Biochemist: Our target is a bacterial transglycosylase SLT domain-containing protein: MNVWLAIWRILDFASFVEIPQEQVQIAESVCSYEWEDSDCVEALGIVWCESLGNPRVYNGVDHGHFQVNEFYWANVFGKKTWAKRYDISTNTAMAHHIYNTKGAWRLWTCGRK

The starting binder is an antibody Fv: VH: QVQLQESGPGLVKPSETLSLTCTVSGFSVKGRSWHWVRQAPGKGLEWLGVILDVEDEYYNTPFTSRLTISVDTSKNQFSLKLSSVTAADTAVYYCARLKKPNQWHWGQGTLVTVSS VL: EIVLTQSPDFQSVTPKEKVTITCRASQSVENYFHWYQQKPDQSPKLLIKHTTPFSSGIPSRFSGSGSGTDFTLTINSLEAEDAATYYCQQVFELTVTFGQGTKLEIK

Structure prediction before any mutation:
């Protein structure tokens, strides 16, 4: 999925662009990490589908722009890291580590589509 | 191209702290996940821990009280300190990066011997 | 902790023969399982991702099978360059673990 690229191209061709600073920071954080063959495009697609790029989303069990699941991951990462779960860099780092270790987007609801 | 090179003393006395540094070339150490793995003579590989960001570290359970992994962004290095070592800590130590799912990029490895 | 137990620990093998290495996990790791090859004085290299050779550079004589708790690495026609130590690895948990290794030597 090419959500960020599609948004950029559509808005740019419409002759004006207003992309929230926070979503730019999320895209830059996500794309600063090495992902599988499609650079960061799949990861951004997951972020958009999970949270619409909002780093403060909480659904009762999932946290931040990657919707990192508390039941599976809070104890694994430990109290210090988990306390920062809404920080853009920390949320991205947790998701990156999970994906790079397990090799599957199907761990996310949005990765099963 | 990214290269990882371990450095540090090859001999450490029991009860002291084992200290190793991994120098990263061709790629920034900041904002990345960096691992330490070791292999005792005649034994299998043992994952020690990872630093997910310059201050977000996660260790294998037996090592949580003795292991510290840290990053020095100014020197583009990350490091391992393992306190209170014994002969059981004698091993080849590898620094490593998990580049992509299931793709480790390893350093050359350095033998550390714990002996009086 | 998920313990991986390989069999055999060591095997002296003749070129052109079929070699089978097994790995048993202490609990199911589903398909979060891999095989590594380590030649002398080299770092381990990914050989098989679950059951599939990692890249086109991996000779077709290598194959993997299994899921859950019981996994097999097969070398269908051993070549001299395959003398190495082979490790299984699970990534079902983020605390990844490796098997103790299987060393293959040429007779």
């Amino acid at each position: 999925m090419n959500v960020w690229l599609a948004i950029w191209r559509i808005l740019d061709f419409a002759s004006f662009v207003e992309i929230p600073q926070e979503q730019v920071q999320i895209a830059e954080s996500v794309c600063s990490y090495e992902w599988e063959d499609s650079d960061c495009v799949e990861a951004l697609g997951i972020v958009w589908c999970e949270s619409l790029g909002n780093p403060r989303v909480y659904n009762g069990v999932d946290h931040g722009h990657f919707q990192v699941n508390e039941f599976y991951w809070a104890n694994v990462f430990g109290k210090k890291t988990w306390a920062k779960r809404y920080d853009i860099s920390t949320n991205t780092a947790m998701a990156h580590h999970i994906y790079n270790t397990k090799g599957a987007w199907r761990l996310w609801t949005c990765g099963r589509k | 191209q990214v290269q990882l090179q371990e450095s540090g003393p090859g001999l450490v006395k029991p009860s002291e702290t084992l200290s190793l540094t991994c120098t990263v070339s061709g790629f920034s150490v900041k904002g990345r996940s960096w691992h330490w793995v070791r292999q005792a003579p005649g034994k299998g590989l043992e994952w020690l821990g990872v630093i997910l960001d310059v201050e977000d570290e996660y260790y294998n359970t037996p090592f949580t009280s003795r292991l510290t992994i840290s990053v020095d962004t100014s020197k583009n290095q990350f490091s391992l300190k393992l306190s209170s070592v014994t002969a059981a800590d004698t091993a080849v130590y590898y620094c490593a990066r998990l580049k992509k799912p299931n793709q480790w990029h390893w350093g050359q490895g350095t033998l550390v011997t714990v002996s009086s | 902790e998920i313990v991986l137990t390989q069999s055999p620990d060591f095997q002296s093998v003749t070129p052109k023969e079929k070699v089978t290495i097994t790995c048993r996990a202490s609990q199911s790791v589903e398909n979060y399982f891999h095989w590594y090859q380590q030649k002398p004085d080299q770092s381990p290299k990914l050989l098989i991702k679950h059951t599939t050779p990692f890249s086109s550079g991996i000779p077709s004589r290598f194959s993997g099978s299994g899921s859950g708790t019981d996994f097999t690495l097969t070398i269908n026609s051993l070549e001299a360059e395959d003398a190495a130590t082979y490790y299984c690895q699970q990534v079902f948990e983020l605390t990844v673990t490796f098997g103790q290794g299987t060393k293959l030597e040429i007779k």

How does it sit?

Structural biologist: All structures and outcomes here are model predictions, untested by experiment. I label the binder's heavy-chain residues HC and its light-chain residues LC, numbering sequentially along each chain.

HC Leu52 and Tyr58 lie against a helical surface bearing target Val76, Phe77 and His97. LC Leu94 nestles among target Trp73, Val76, Phe77, Ile98, Thr101 and Lys102. Both CDR3 loops use their backbones for hydrogen bonds, and HC Arg97 forms a salt bridge with target Glu34.

Biochemist: Call the best design so far the parent sequence. Does the HC S33D variant outperform it at binding?

Structural biologist: Yes, it is predicted to, and it becomes the parent sequence. This CDR1 serine only grazes target His96, whereas aspartate hydrogen-bonds to target His97. A carboxylate plausibly makes a better partner for the histidine ring. HC Tyr58 also gains a hydrogen bond to that histidine and contact with target Phe77.

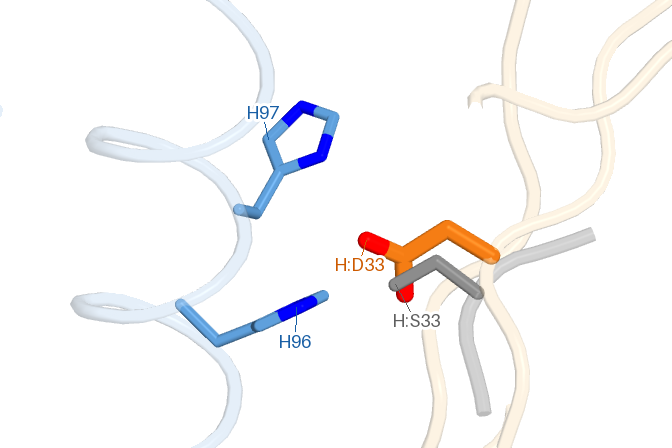
HC S33D, with the old side chain gray, the new one orange, and target His96 and His97 blue. In every panel, a dashed line is a polar contact in that particular model; some don't hold up in repeat predictions, and the text doesn't count them.

Biochemist: Is the HC V54E variant likely to gain or lose affinity?

Structural biologist: Likely to lose a great deal, so valine stays. In CDR2 it rests against target Ser89 and Ala93, while the variant has no reliable bound arrangement. A longer, charged side chain may fit poorly there.

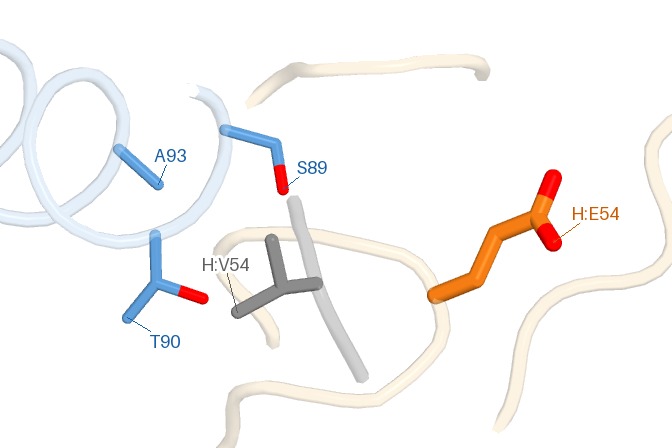
HC V54E beside target Ser89, Thr90 and Ala93.

Biochemist: Does HC L98Q represent an improvement in binding?

Structural biologist: No, a large predicted regression, so we keep leucine. This CDR3 residue lies against target Asn100 and hydrogen-bonds to it through the backbone. With glutamine, the binder cannot be placed confidently. Perhaps the nonpolar side chain helps position the loop.

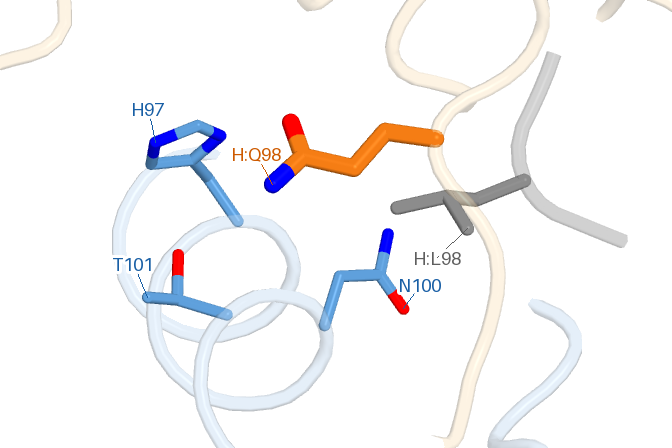
HC L98Q with target His97, Asn100 and Thr101.

Biochemist: Does the HC Y58F variant bind less or more avidly than the parent sequence?

Structural biologist: About equally, by prediction, so tyrosine remains. Either CDR2 ring contacts target Val76, Phe77 and His97. Removing the hydroxyl sacrifices the hydrogen bond to that histidine, which suggests this bond contributes little overall.

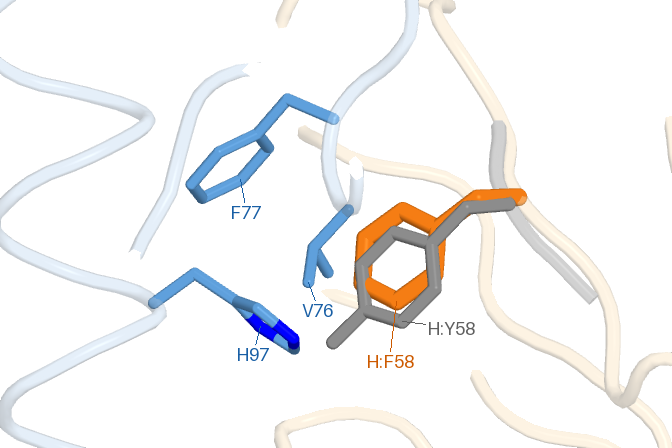
HC Y58F with target Val76, Phe77 and His97.

Biochemist: Would swapping the parent sequence for the HC D56I variant improve our hit?

Structural biologist: Yes, a predicted improvement, and we carry it forward. The CDR2 aspartate forms salt bridges with target Lys80 and Lys84 and a hydrogen bond to target Thr81. Isoleucine gives these up and sits against target Thr81 and Thr90, while HC Asp33 gains a hydrogen bond to target Asn100. Salt bridges compete with hydration, so nonpolar contact with the threonines may be worth more.

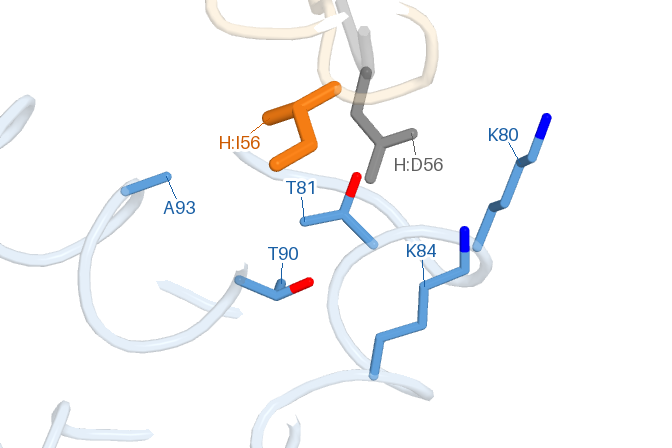
HC D56I among target Lys80, Thr81, Lys84 and Thr90.

Biochemist: Is binding worse or better with HC V54A?

Structural biologist: Neither; modelled binding is about unchanged, and valine stays. In the current parent sequence, this CDR2 valine has no persistent target contact. Alanine adds a backbone hydrogen bond to target Lys84, but HC Arg32 loses one to target Ser32. Valine's bulk seems dispensable here.

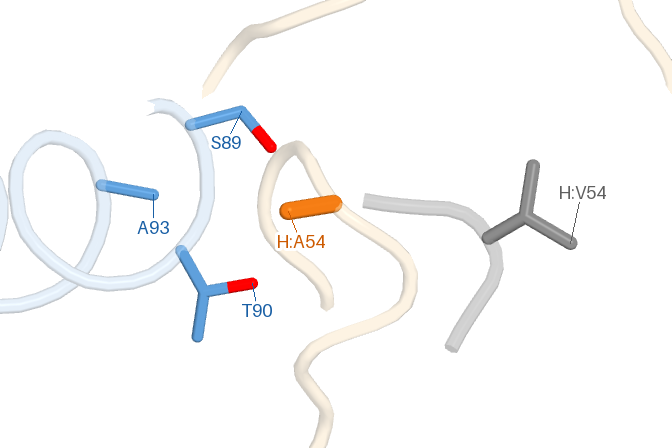
HC V54A near target Ser89, Thr90 and Ala93, with the old binder overlaid on the new pose.

Biochemist: Does the HC L52D variant outperform the parent sequence?

Structural biologist: No, they are predicted to perform alike, so leucine remains. Aspartate keeps this CDR2 position's contact with target His97 and adds a hydrogen bond to it. However, HC Asp33 loses its bonds to target His97 and Asn100, so gains and losses may cancel.

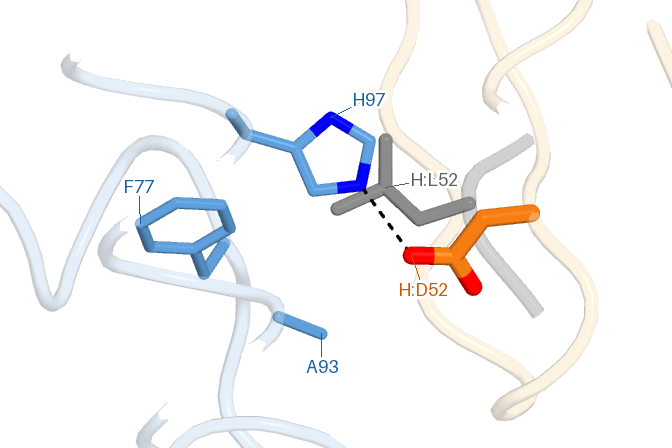
HC L52D with target Phe77, Ala93 and His97.

Biochemist: Should we expect HC K100R to gain or lose affinity?

Structural biologist: Likely neither; predicted affinity holds, and we keep lysine. In CDR3 it touches target Glu36, in a loop, whereas arginine hydrogen-bonds to target Ser38 and the backbone of target Trp35. The guanidinium group finds new partners without evident benefit.

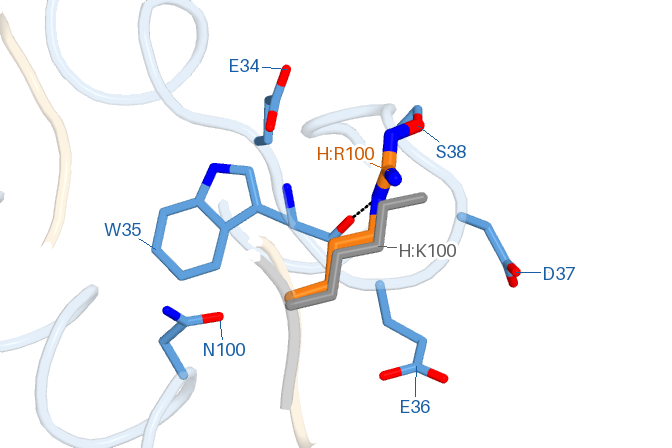
HC K100R near target Trp35, Glu36, Asp37 and Ser38.

Biochemist: Is the HC V50A replacement an improvement in binding?

Structural biologist: No, a severe computed regression, so valine stays. This CDR2 side chain presses against target His97, while alanine makes no lasting contact. HC Asp33 also loses its bond to target Asn100. Valine's branch probably fills space beside the histidine that alanine leaves empty.

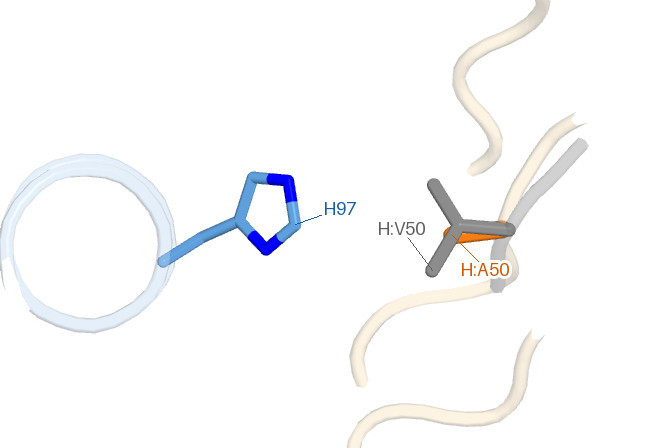
HC V50A beside target His97.

Biochemist: Does the LC L94W variant bind less or more avidly?

Structural biologist: Far less avidly, the model predicts, so leucine is retained. From CDR3 it occupies the largely hydrophobic patch around target Trp73, Val76, Phe77 and Ile98. Tryptophan yields no dependable complex, perhaps because its rigid indole is too large for that space.

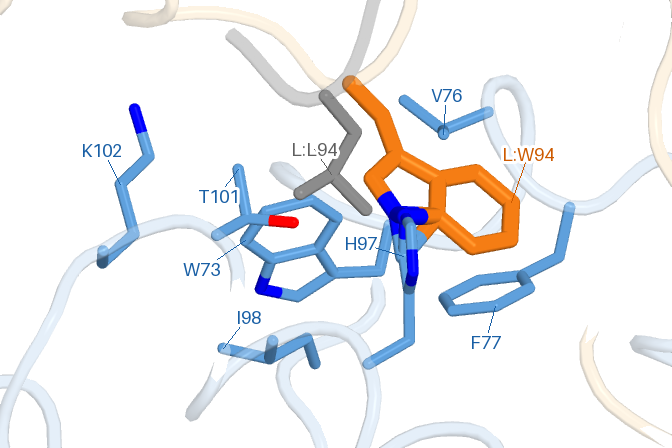
LC L94W among target Trp73, Val76, Phe77 and Ile98.

Biochemist: Would moving to the LC F92Y variant improve our hit?

Structural biologist: No, it is predicted to be a lateral change, and phenylalanine remains. Either CDR3 residue hydrogen-bonds to target Lys102 through its backbone, which may explain why an added hydroxyl matters little.

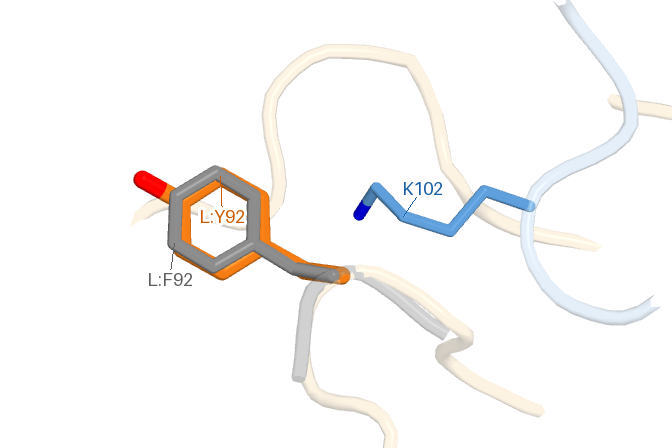
LC F92Y beside target Lys102.

Biochemist: Is binding worse or better with HC I56V?

Structural biologist: Worse in the prediction, so we keep isoleucine. It reaches from CDR2 to target Thr81 and Thr90, which valine, one carbon smaller, merely brushes. Reach appears to matter alongside nonpolar character.

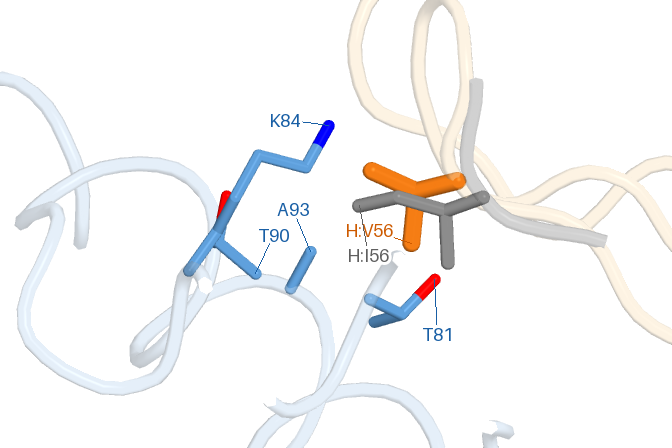
HC I56V with target Thr81, Lys84 and Thr90.

Biochemist: Does the HC D33Q variant outperform the parent sequence?

Structural biologist: No, it is expected to underperform, and aspartate stays. Glutamine preserves this CDR1 position's hydrogen bond to target His97 but exchanges target Asn100 for His96 as its other partner. The shorter, charged group may match this helix better, although HC Tyr58 losing contact with target Phe77 could also contribute.

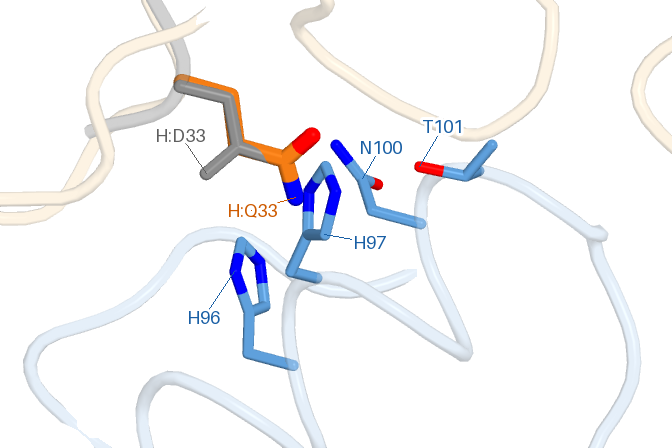
HC D33Q with target His96, His97 and Asn100.

Biochemist: Is LC T95P likely to gain or lose affinity?

Structural biologist: A heavy loss is predicted, so threonine remains. It only skims target Val76, so direct contacts do not explain why the variant lacks a credible bound pose. Proline restricts the backbone and might distort CDR3 beside LC Leu94.

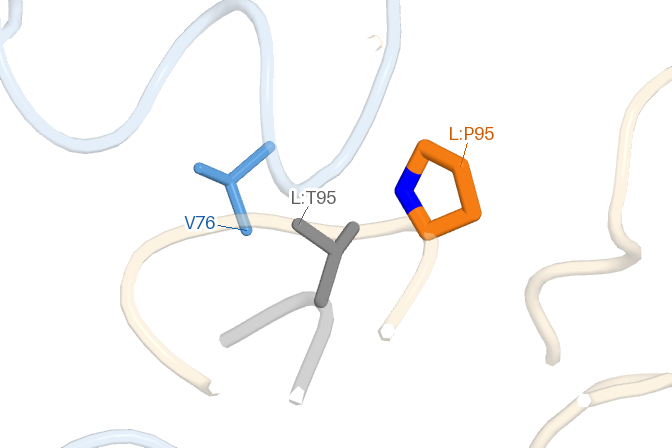
LC T95P near target Val76.

Biochemist: Does the HC P101G replacement represent an improvement?

Structural biologist: Yes, a predicted improvement, giving a new parent sequence. The CDR3 proline contacts target Glu36, Tyr99, Asn100 and Gly103; glycine scarcely meets the last two. Meanwhile, target Glu34 gains a salt bridge with HC Arg32 and a backbone-to-backbone hydrogen bond with HC Gly31. Glycine's flexibility may let the binder settle against that target loop.

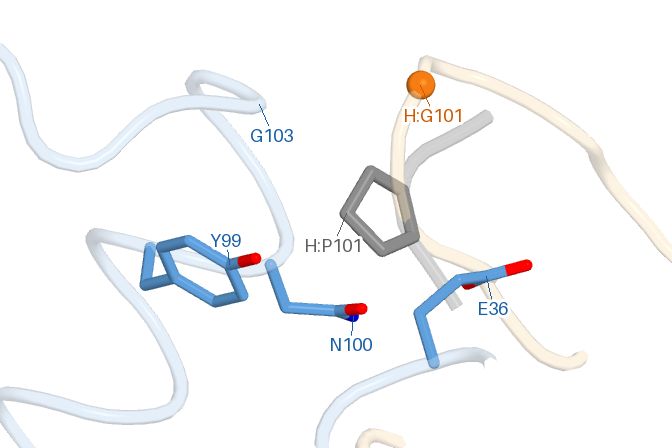
HC P101G with target Glu36, Tyr99, Asn100 and Gly103.

Biochemist: Which design is best overall?

Structural biologist: The one combining HC S33D, D56I and P101G. It is predicted to bind far better than the starting design, with a confidently modelled interface.

Its sequence is: VH: QVQLQESGPGLVKPSETLSLTCTVSGFSVKGRDWHWVRQAPGKGLEWLGVILDVEIEYYNTPFTSRLTISVDTSKNQFSLKLSSVTAADTAVYYCARLKKGNQWHWGQGTLVTVSS VL: EIVLTQSPDFQSVTPKEKVTITCRASQSVENYFHWYQQKPDQSPKLLIKHTTPFSSGIPSRFSGSGSGTDFTLTINSLEAEDAATYYCQQVFELTVTFGQGTKLEIK

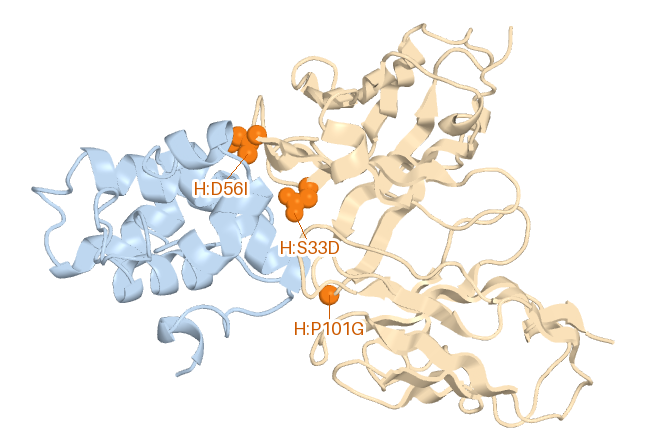
The whole final complex, with the target pale blue, the binder pale orange and side chains that differ from the start as orange spheres.

Biochemist: What does this target want from a binder?

Structural biologist: The predictions favor well-sized nonpolar groups against its helices: valine at HC 50, isoleucine at HC 56, and leucine at HC 98 and LC 94. Either tyrosine or phenylalanine serves at HC 58. They also favor aspartate at HC 33, bonding to target His97 and Asn100, and glycine at HC 101, with HC Arg32 and Arg97 pairing with target Glu34. Backbone hydrogen bonds from the CDR3 loops engage target Asn100 and Lys102.

They argue against shrinking HC 50 or 56, and against glutamate at HC 54, glutamine at HC 33 or 98, tryptophan at LC 94 and proline at LC 95. An extra hydrogen bond alone does not ensure better predicted binding.